The target was a DUF7349 domain-containing protein from Bastillevirus, possibly a single domain of it, and the binder was an antibody Fv.

Target sequence: MLIGERVAGKVVATVLGQVTFNEKGEAEGLTDEQEQSLAHIGGFTYIAPEVKEEPKQKAAPKSKPKPAPKKGE

Starting design: VH: QITLKESGPTLVKPTQTLTLTCTFSGFSLTDLFIAVSWIRQPPGKALEWLASIFGLDKKLYNPSLKSRLTVTKDTSKNQVVLTMTNMDPVDTATYYCARYYNMAFDYWGQGTLVTVSS VL: DIQMTQSPSSLSTSVGDRVTITCRASQDVSYGLAWYQQKPGKAPKLLIYDASTLQSGVASRFSGSGSGTDFTFTISSLQPEDVATYFCQQSLSFPFTFGQGTKLEIK

Computed backbone of the complex, before any changes:
């Protein structure tokens, strides 16, 4: 599922053409592969379908720089 | 190496139709993540987006000009063609083709100045 | 259509100075903002996309920040080769729209 928090209810320009986001900020009319292809864009978040048990978490996460990439590191 | 180049007439008369060809290399419009776009810049003025054609064969036009614009592609020749009808002196501008990738225009042609006058 | 308003319209400053240019969108464009450099008689060159991401091959003295409606472009230490006009562009929605530019000159 592709989420665009700031674009709820909007039609957004993408390399796939125009993409409609519903009032919950969810992209409509895209395949899962298409949604993943847009996940790197600022303000978009891809949420994978839950398909398995969570792996055991690592020990306490290391602190990360505030300006880190969108993925916490 | 990625390149784009605009070709076509540099002088047209009012009411004539402008046809410009963008020939590009180093990428293919069969890629789902790439579009080719036409953008113009009147002398001393801001850039204006005209049209985009995408790898999914979708076409988008600036609403203020959509009745006058047609964009087509020939993927085997790596070409995109812009047609703009009913040219007027206010359409005098440098016309660019550019690659749209990763939500920005990352490569541009050198541009071609099109003058519309009697 | 989303209007992009740049400030200042022109700027004259010295080599080594910090340059700051702002861009305001008439509507929230999230992170969908790019910055371009254009020298006289040349095509625009992409410097920054996604508001703050430096394009490959672009000098690290260029940076961008902001989201939503207010964006800032910075040259940390002005170089002679940076004399150009700088444009912002929103890439969130069609039609794509550009700021009118900021002409940067050296005193």
């Amino acid at each position: 599922m592709l989420i665009g928090e700031r674009v709820a209810g909007k039609v957004v320009a993408t390399v796939l053409g125009q993409v409609t986001f519903n009032e919950k900020g969810e992209a409509e009319g895209l395949t899962d592969e298409q949604e993943q292809s847009l996940a790197h864009i600022g303000g978009f978040t891809y949420i994978a379908p839950e398909v398995k048990e969570e792996p055991k978490q690592k020990a306490a996460p290391k602190s990360k720089p505030k300006p880190a990439p969108k993925k916490g590191e | 190496q990625i390149t784009l180049k605009e070709s076509g007439p540099t002088l047209v008369k009012p009411t004539q139709t402008l046809t410009l060809t963008c020939t590009f290399s180093g990428f293919s419009l069969t890629d789902l993540f790439i579009a080719v776009s036409w953008i113009r810049q009147p002398p001393g003025k801001a850039l204006e987006w005209l049209a985009s054609i995408f790898g999914l064969d979708k076409k988008l036009y600036n609403p203020s000009l959509k009745s006058r614009l047609t964009v087509t592609k020939d993927t085997s020749k790596n070409q995109v063609v812009l047609t703009m009808t009913n040219m007027d002196p206010v359409d005098t501008a440098t016309y660019y083709c550019a690659r749209y990738y990763n939500m920005a225009f990352d490569y541009w042609g050198q541009g071609t100045l099109v003058t519309v006058s009697s | 259509d989303i209007q992009m308003t740049q400030s200042p319209s022109s700027l004259s400053t010295s080599v080594g100075d910090r340059v700051t240019i702002t861009c305001r969108a008439s509507q929230d464009v999230s992170y969908g903002l790019a910055w371009y450099q254009q020298k006289p008689g040349k095509a625009p060159k992409l410097l920054i996309y996604d508001a703050s991401t430096l394009q490959s091959g672009v000098a690290s003295r260029f940076s961008g920040s902001g989201s939503g409606t207010d964006f800032t472009f910075t040259i940390s230490s002005l170089q002679p080769e940076d004399v150009a006009t700088y444009f912002c562009q929103q890439s969130l929605s069609f039609p794509f729209t550009f700021g009118q530019g900021t002409k940067l000159e050296i005193k």

The site combined strands (Lys10 to Ala13, Gln18), part of a helix (Glu33, Ser37) and loops (Arg6, Val7, Thr14 to Gly17, His40 to Gly42). Binder residues carry H: or L: for the heavy or light chain, target residues have no prefix, and numbering is sequential along each chain. All structures and outcomes were computed, and none was confirmed by experiment.

## Variant 1

H:p.Leu56Asn/L:p.Leu92Ile altered CDR-H2 and CDR-L3 of the starting design, which served as the current lead. That design could not be placed reliably on the target, so neither leucine had known contacts. The variant was predicted to be the weaker binder. Its placement was also uncertain, leaving the loss unexplained.

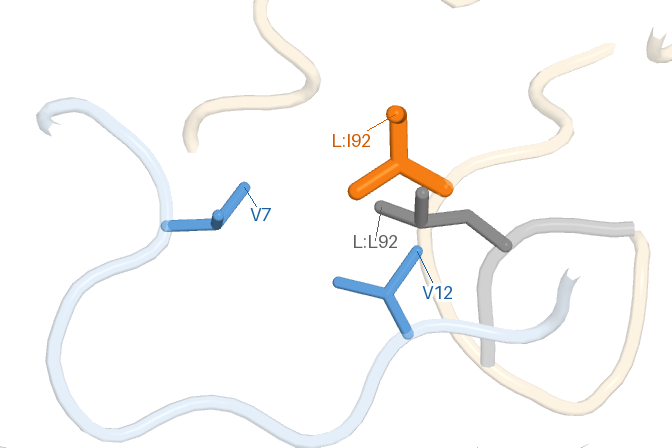
L:p.Leu92Ile is shown with Val7 and Val12, with the old side chain gray, the new one orange and target residues blue. Dashes in these pictures mark polar contacts in a single prediction; the text goes by what most predictions agree on, which may be fewer bonds.

## Variant 2

H:p.Leu56Tyr/L:p.Phe94Gln added an aromatic ring to CDR-H2 and removed one from CDR-L3, at positions with no assignable partners. The pair weakened predicted binding. No dependable complex emerged to suggest which edit mattered.

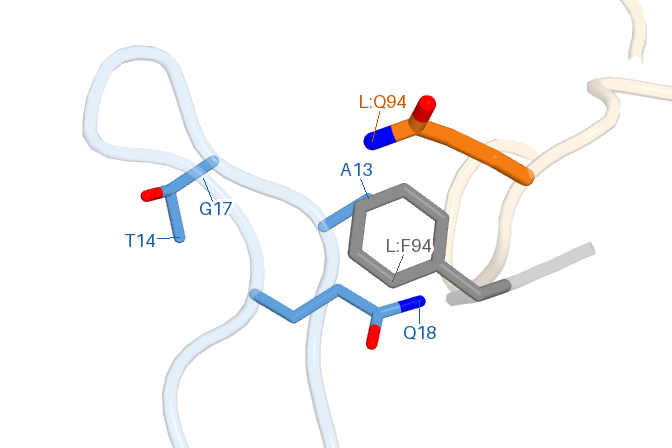
L:p.Phe94Gln is shown with Ala13, Thr14, Gly17 and Gln18.

## Variant 3

L:p.Ser30Thr/L:p.Ser91Phe enlarged serines in CDR-L1 and CDR-L3 whose contacts were unknown. In the model, this seemed unfavorable to binding, but the geometry was too uncertain to say why.

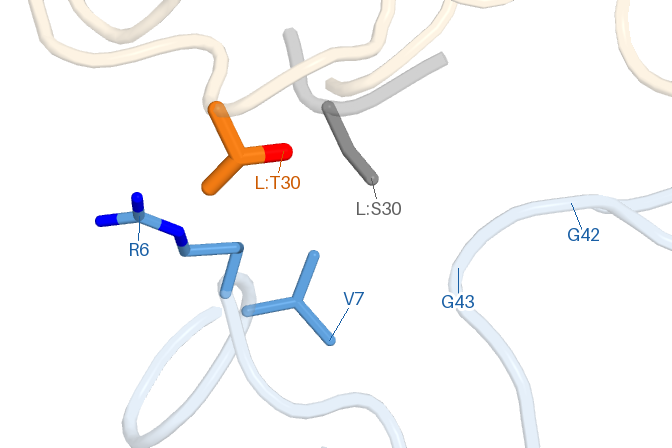
L:p.Ser30Thr is shown with Arg6, Val7, Gly42 and Gly43.

## Variant 4

H:p.Asn102Leu/L:p.Leu92Phe made CDR-H3 more hydrophobic and CDR-L3 bulkier, again without known contacts. This binder was expected to hold the target less tightly than the current lead. Its orientation remained unresolved.

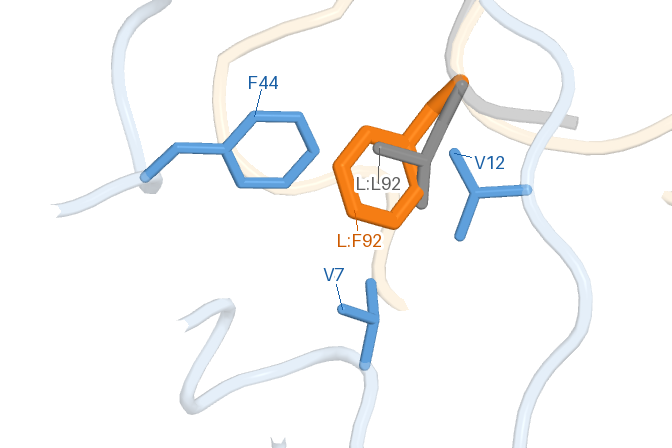
L:p.Leu92Phe is shown with Val7, Val12 and Phe44, with the old binder superimposed on the new pose.

## Variant 5

H:p.Phe33Met/H:p.Leu60His replaced hydrophobic residues of uncertain placement in CDR-H1 and CDR-H2. By prediction, the variant looked neither better nor worse, so the starting design stayed the current lead. H:Met33 lay against Val15 and Ser37, and H:His60 against Gln18, but these identifiable contacts brought no clear advantage.

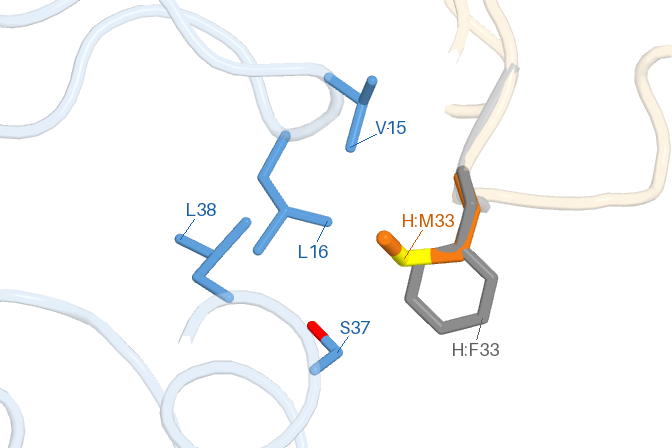
H:p.Phe33Met is shown with Val15, Leu16, Ser37 and Leu38.

## Variant 6

L:p.Ser91Trp put the largest side chain in place of a CDR-L3 serine with unknown partners. The result was computed to be the weaker binder and had no reliable placement. Since phenylalanine here had also accompanied a loss, the position may have had little room for a ring.

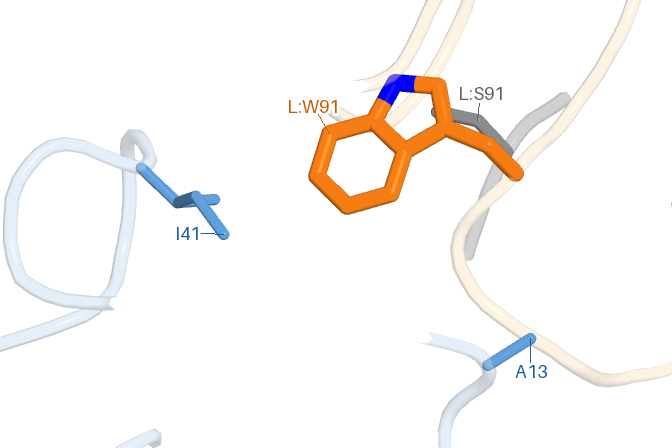
L:p.Ser91Trp is shown with Ala13 and Ile41.

## Variant 7

H:p.Phe33Ser/H:p.Leu60Glu introduced a small polar residue in CDR-H1 and an acidic one in CDR-H2, where the old contacts were undefined. The pair greatly strengthened predicted binding, and the variant became the current lead.

H:Ser33 only grazed Val15, Ser37 and His40, while H:Glu60 brushed Gly17. Such light contacts suggested that removing an obstacle, perhaps the phenylalanine ring, had let the binder settle. Neither edit was tested alone, so the credit could not be divided.

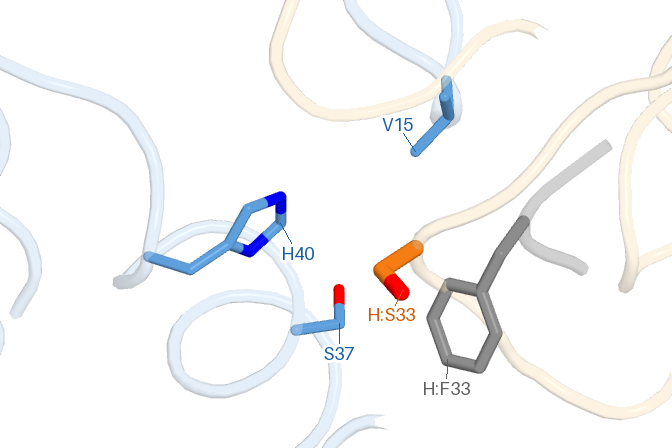
H:p.Phe33Ser is shown with Val15, Ser37 and His40.

## Variant 8

L:p.Leu92Val shortened a CDR-L3 residue that rested on Val12 and shared a backbone-to-backbone hydrogen bond with Ala13. The edit appeared strongly unfavorable to modelled binding, and the binder could no longer be positioned with confidence.

Valine has less reach than leucine and branches closer to the backbone. It may have lost the hydrophobic contact that steadied this loop against the target's strand.

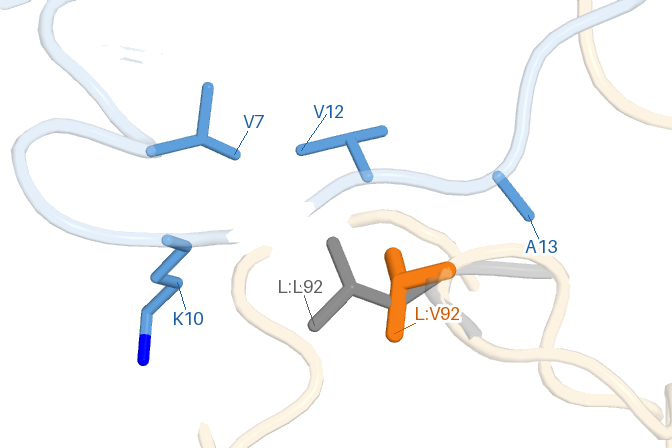
L:p.Leu92Val is shown with Val7, Lys10, Val12 and Ala13, with the variant superimposed on the earlier design's pose.

## Variant 9

H:p.Leu56Ser/L:p.Phe96Trp changed a CDR-H2 leucine that skimmed Leu16 and Gln34 and a CDR-L3 phenylalanine that sat against Ala13. The variant was expected to bind far more tightly than the current lead, and replaced it.

L:Trp96 kept the Ala13 contact, and H:Ser56 lightly touched Val15 and Leu16. Elsewhere, H:Ser33 gained a hydrogen bond to the Ser37 backbone. A broader ring may have covered the small alanine better, or losing the leucine may have allowed a closer fit, but the pair left both explanations open.

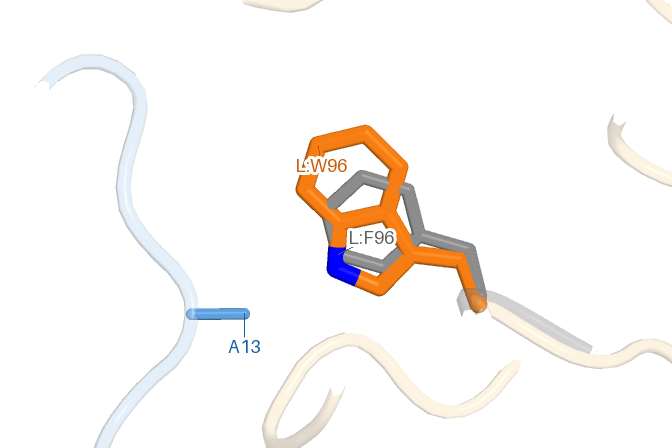
L:p.Phe96Trp is shown with Ala13.

## Variant 10

H:p.Ala35Gly removed the methyl group of a CDR-H1 residue in marginal contact with Val15. The variant looked like a better binder in the prediction and became the current lead.

H:Gly35 still made little contact with Val15, but H:Ser56 now formed a hydrogen bond to that residue's backbone. Extra room or flexibility may have helped the neighboring loop settle, an indirect way for an edit to act.

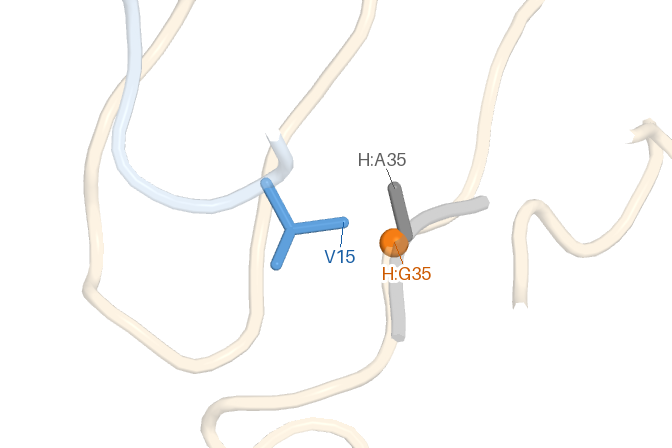
H:p.Ala35Gly is shown with Val15.

## Variant 11

H:p.Ser33Ile replaced the CDR-H1 serine that was hydrogen-bonded to the Ser37 backbone. This variant was predicted to be the weaker binder.

Isoleucine pressed against Ser37 and His40 but had no hydroxyl to keep the bond. Together with the earlier phenylalanine and methionine designs, this suggested that a small polar group suited the helix better than hydrophobic bulk.

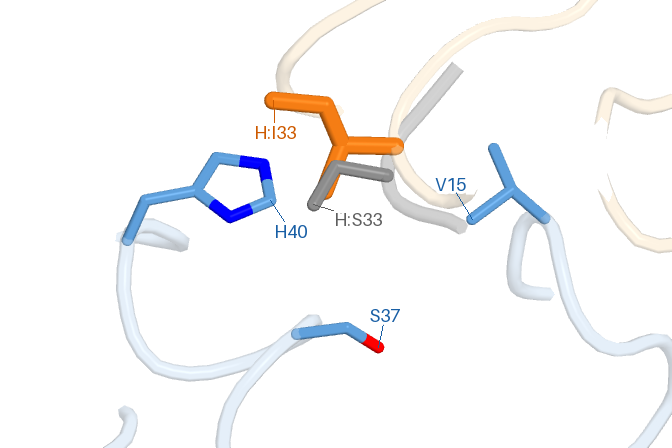
H:p.Ser33Ile is shown with Val15, Ser37 and His40.

## Variant 12

H:p.Phe54Tyr/H:p.Tyr101Gln altered a CDR-H2 ring lying on Val15 and a CDR-H3 ring lying on His40. The pair sharply weakened predicted binding.

H:Tyr54 stayed on Val15, whereas H:Gln101 scarcely reached His40. H:Asn102 gained a hydrogen bond to His40, but H:Ser33 and H:Ser56 lost theirs to the target backbone, and H:Lys58 no longer packed against Leu16. Either the missing ring or the added hydroxyl could have unsettled the heavy-chain loops.

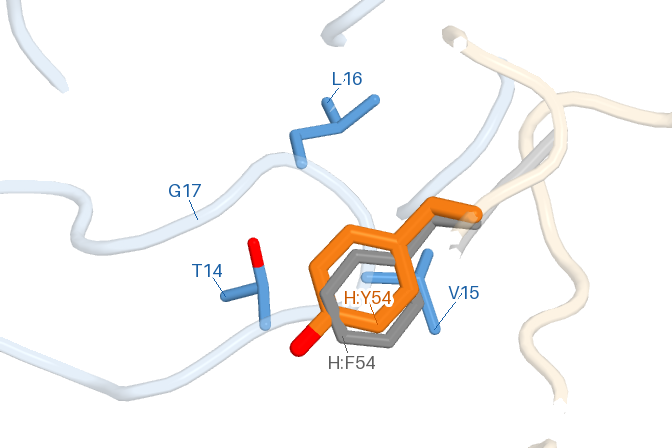
H:p.Phe54Tyr is shown with Thr14, Val15, Leu16 and Gly17.

## Variant 13

H:p.Asn102Ile exchanged a CDR-H3 amide resting against His40 for a branched hydrocarbon. The edit seemed unfavorable to computed binding.

Isoleucine also rested on His40, so the contacts did not explain the loss. A preference for polarity here would fit both this result and the earlier leucine-containing pair.

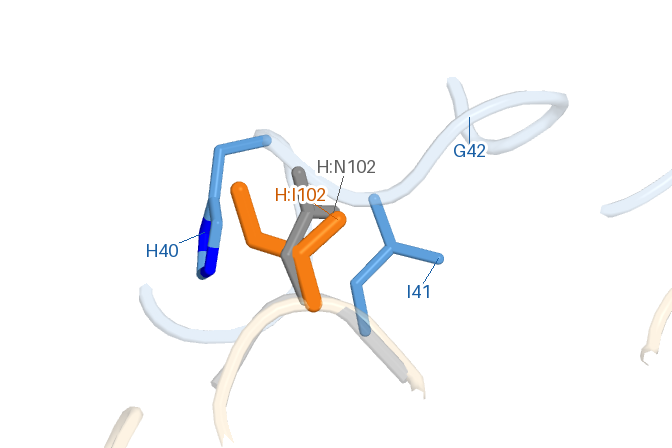
H:p.Asn102Ile is shown with His40, Ile41 and Gly42.

## Variant 14

H:p.Asn102Ile/L:p.Ala51Glu combined the same edit beside His40 with one at a CDR-L2 alanine that had no consistent target contact. The variant was expected to bind less tightly than the current lead.

H:Ile102 remained on His40, and L:Glu51 formed a salt bridge with Arg6. However, L:Tyr31 moved from Arg6 to Val7, Val12 and Phe44, while L:Ser30 and H:Ser33 lost their hydrogen bonds to the Arg6 and Ser37 backbones, respectively. The new charge pair apparently could not offset the isoleucine and these rearrangements.

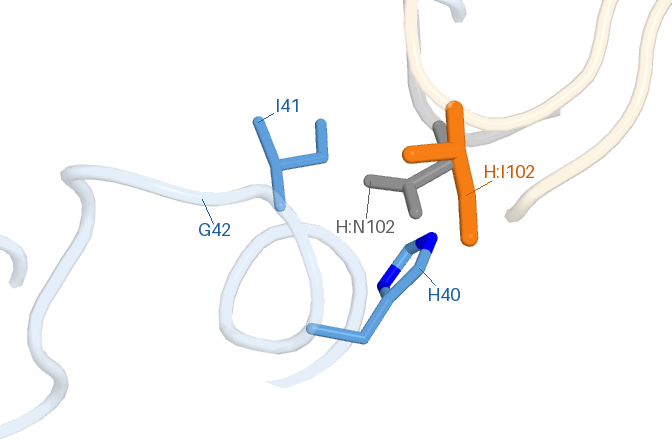
H:p.Asn102Ile is shown in the paired variant with His40, Ile41 and Gly42.

## Variant 15

H:p.Tyr101Thr/L:p.Leu92Val shrank the CDR-H3 tyrosine on His40 and the CDR-L3 leucine that engaged Val12 and Ala13. In the model, the variant looked like a much worse binder than the current lead.

H:Thr101 hydrogen-bonded to His40, as did the L:Asp28 backbone to Lys10, but H:Ser33 lost its bond to Ser37. L:Val92 kept the backbone bond with Ala13 without packing against Val12. The new hydrogen bonds probably could not replace the lost packing. Because the valine edit alone had been very costly earlier, threonine's share was unclear.

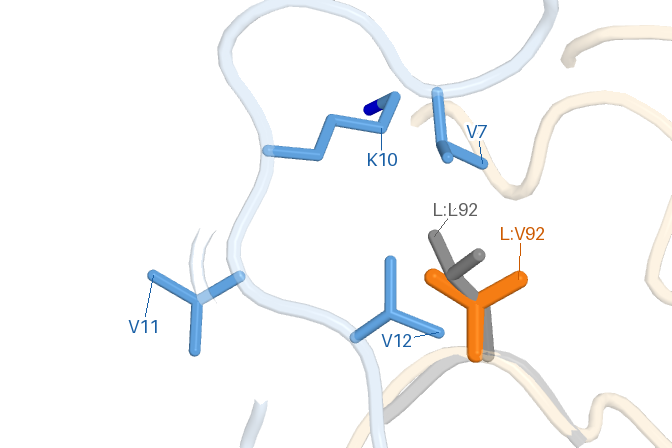
L:p.Leu92Val is shown with Val7, Lys10, Val11 and Val12.

## Variant 16

L:p.Ser30Phe replaced the CDR-L1 serine that was hydrogen-bonded to the Arg6 backbone. The variant was predicted to be a far weaker binder than the current lead.

The ring lay against Arg6, Val7 and Lys10 but could not supply that bond. Bulk in place of a hydroxyl probably suited this charged patch poorly. Threonine, which keeps a hydroxyl, had been tried only in a pair and could not separate size from polarity.

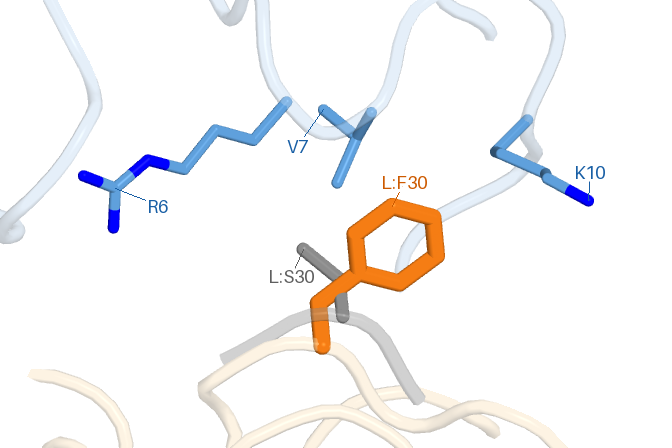
L:p.Ser30Phe is shown with Arg6, Val7 and Lys10.

## The final design and what the predictions favor

Variant 10 was the best overall, carrying H:p.Phe33Ser/H:p.Ala35Gly/H:p.Leu56Ser/H:p.Leu60Glu/L:p.Phe96Trp. It had a confidently modelled interface and was predicted to bind far better than the starting design.

Final design: VH: QITLKESGPTLVKPTQTLTLTCTFSGFSLTDLSIGVSWIRQPPGKALEWLASIFGSDKKEYNPSLKSRLTVTKDTSKNQVVLTMTNMDPVDTATYYCARYYNMAFDYWGQGTLVTVSS VL: DIQMTQSPSSLSTSVGDRVTITCRASQDVSYGLAWYQQKPGKAPKLLIYDASTLQSGVASRFSGSGSGTDFTFTISSLQPEDVATYFCQQSLSFPWTFGQGTKLEIK

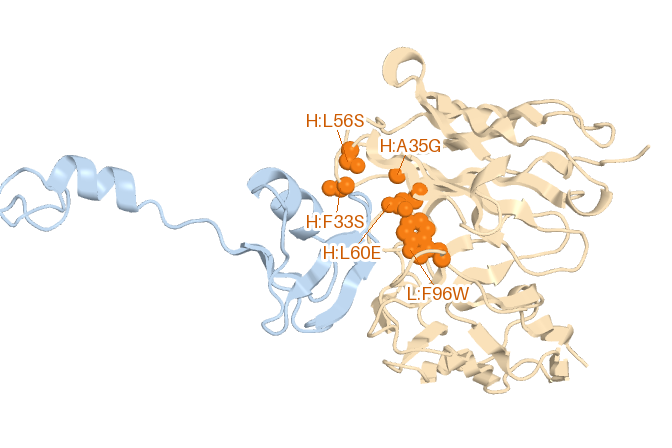
The final complex is shown with the target pale blue, the binder pale orange and side chains that differ from the start as orange spheres.

The predictions favored small heavy-chain residues around Val15 and Ser37: H:Ser33 and H:Ser56 for hydrogen bonds to the target backbone, and H:Gly35 nearby. Larger side chains supplied the packing, with H:Phe54 and H:Tyr100 on Val15, H:Leu32 on Glu33 and Ser37, H:Met103 on Ile41, and H:Tyr101 joining the polar H:Asn102 on His40.

In the light chain, they favored leucine's reach at L:Leu92, against Val12 and Ala13, and a small hydrogen-bonding residue at L:Ser30. The rings of L:Phe94 and L:Trp96 covered Ala13. Salt bridges joined L:Asp28 to Lys10 and L:Asp50 to Arg6, although neither aspartate was varied.

The predictions argued against hydrophobic bulk in place of H:Ser33, L:Ser30 or L:Ser91, against a hydrophobic replacement for H:Asn102, and against shortening L:Leu92. Removing the H:Tyr101 ring also looked risky, though it was tested only in pairs. An added hydrogen bond or salt bridge did not pay off in the variants that gave up established contacts.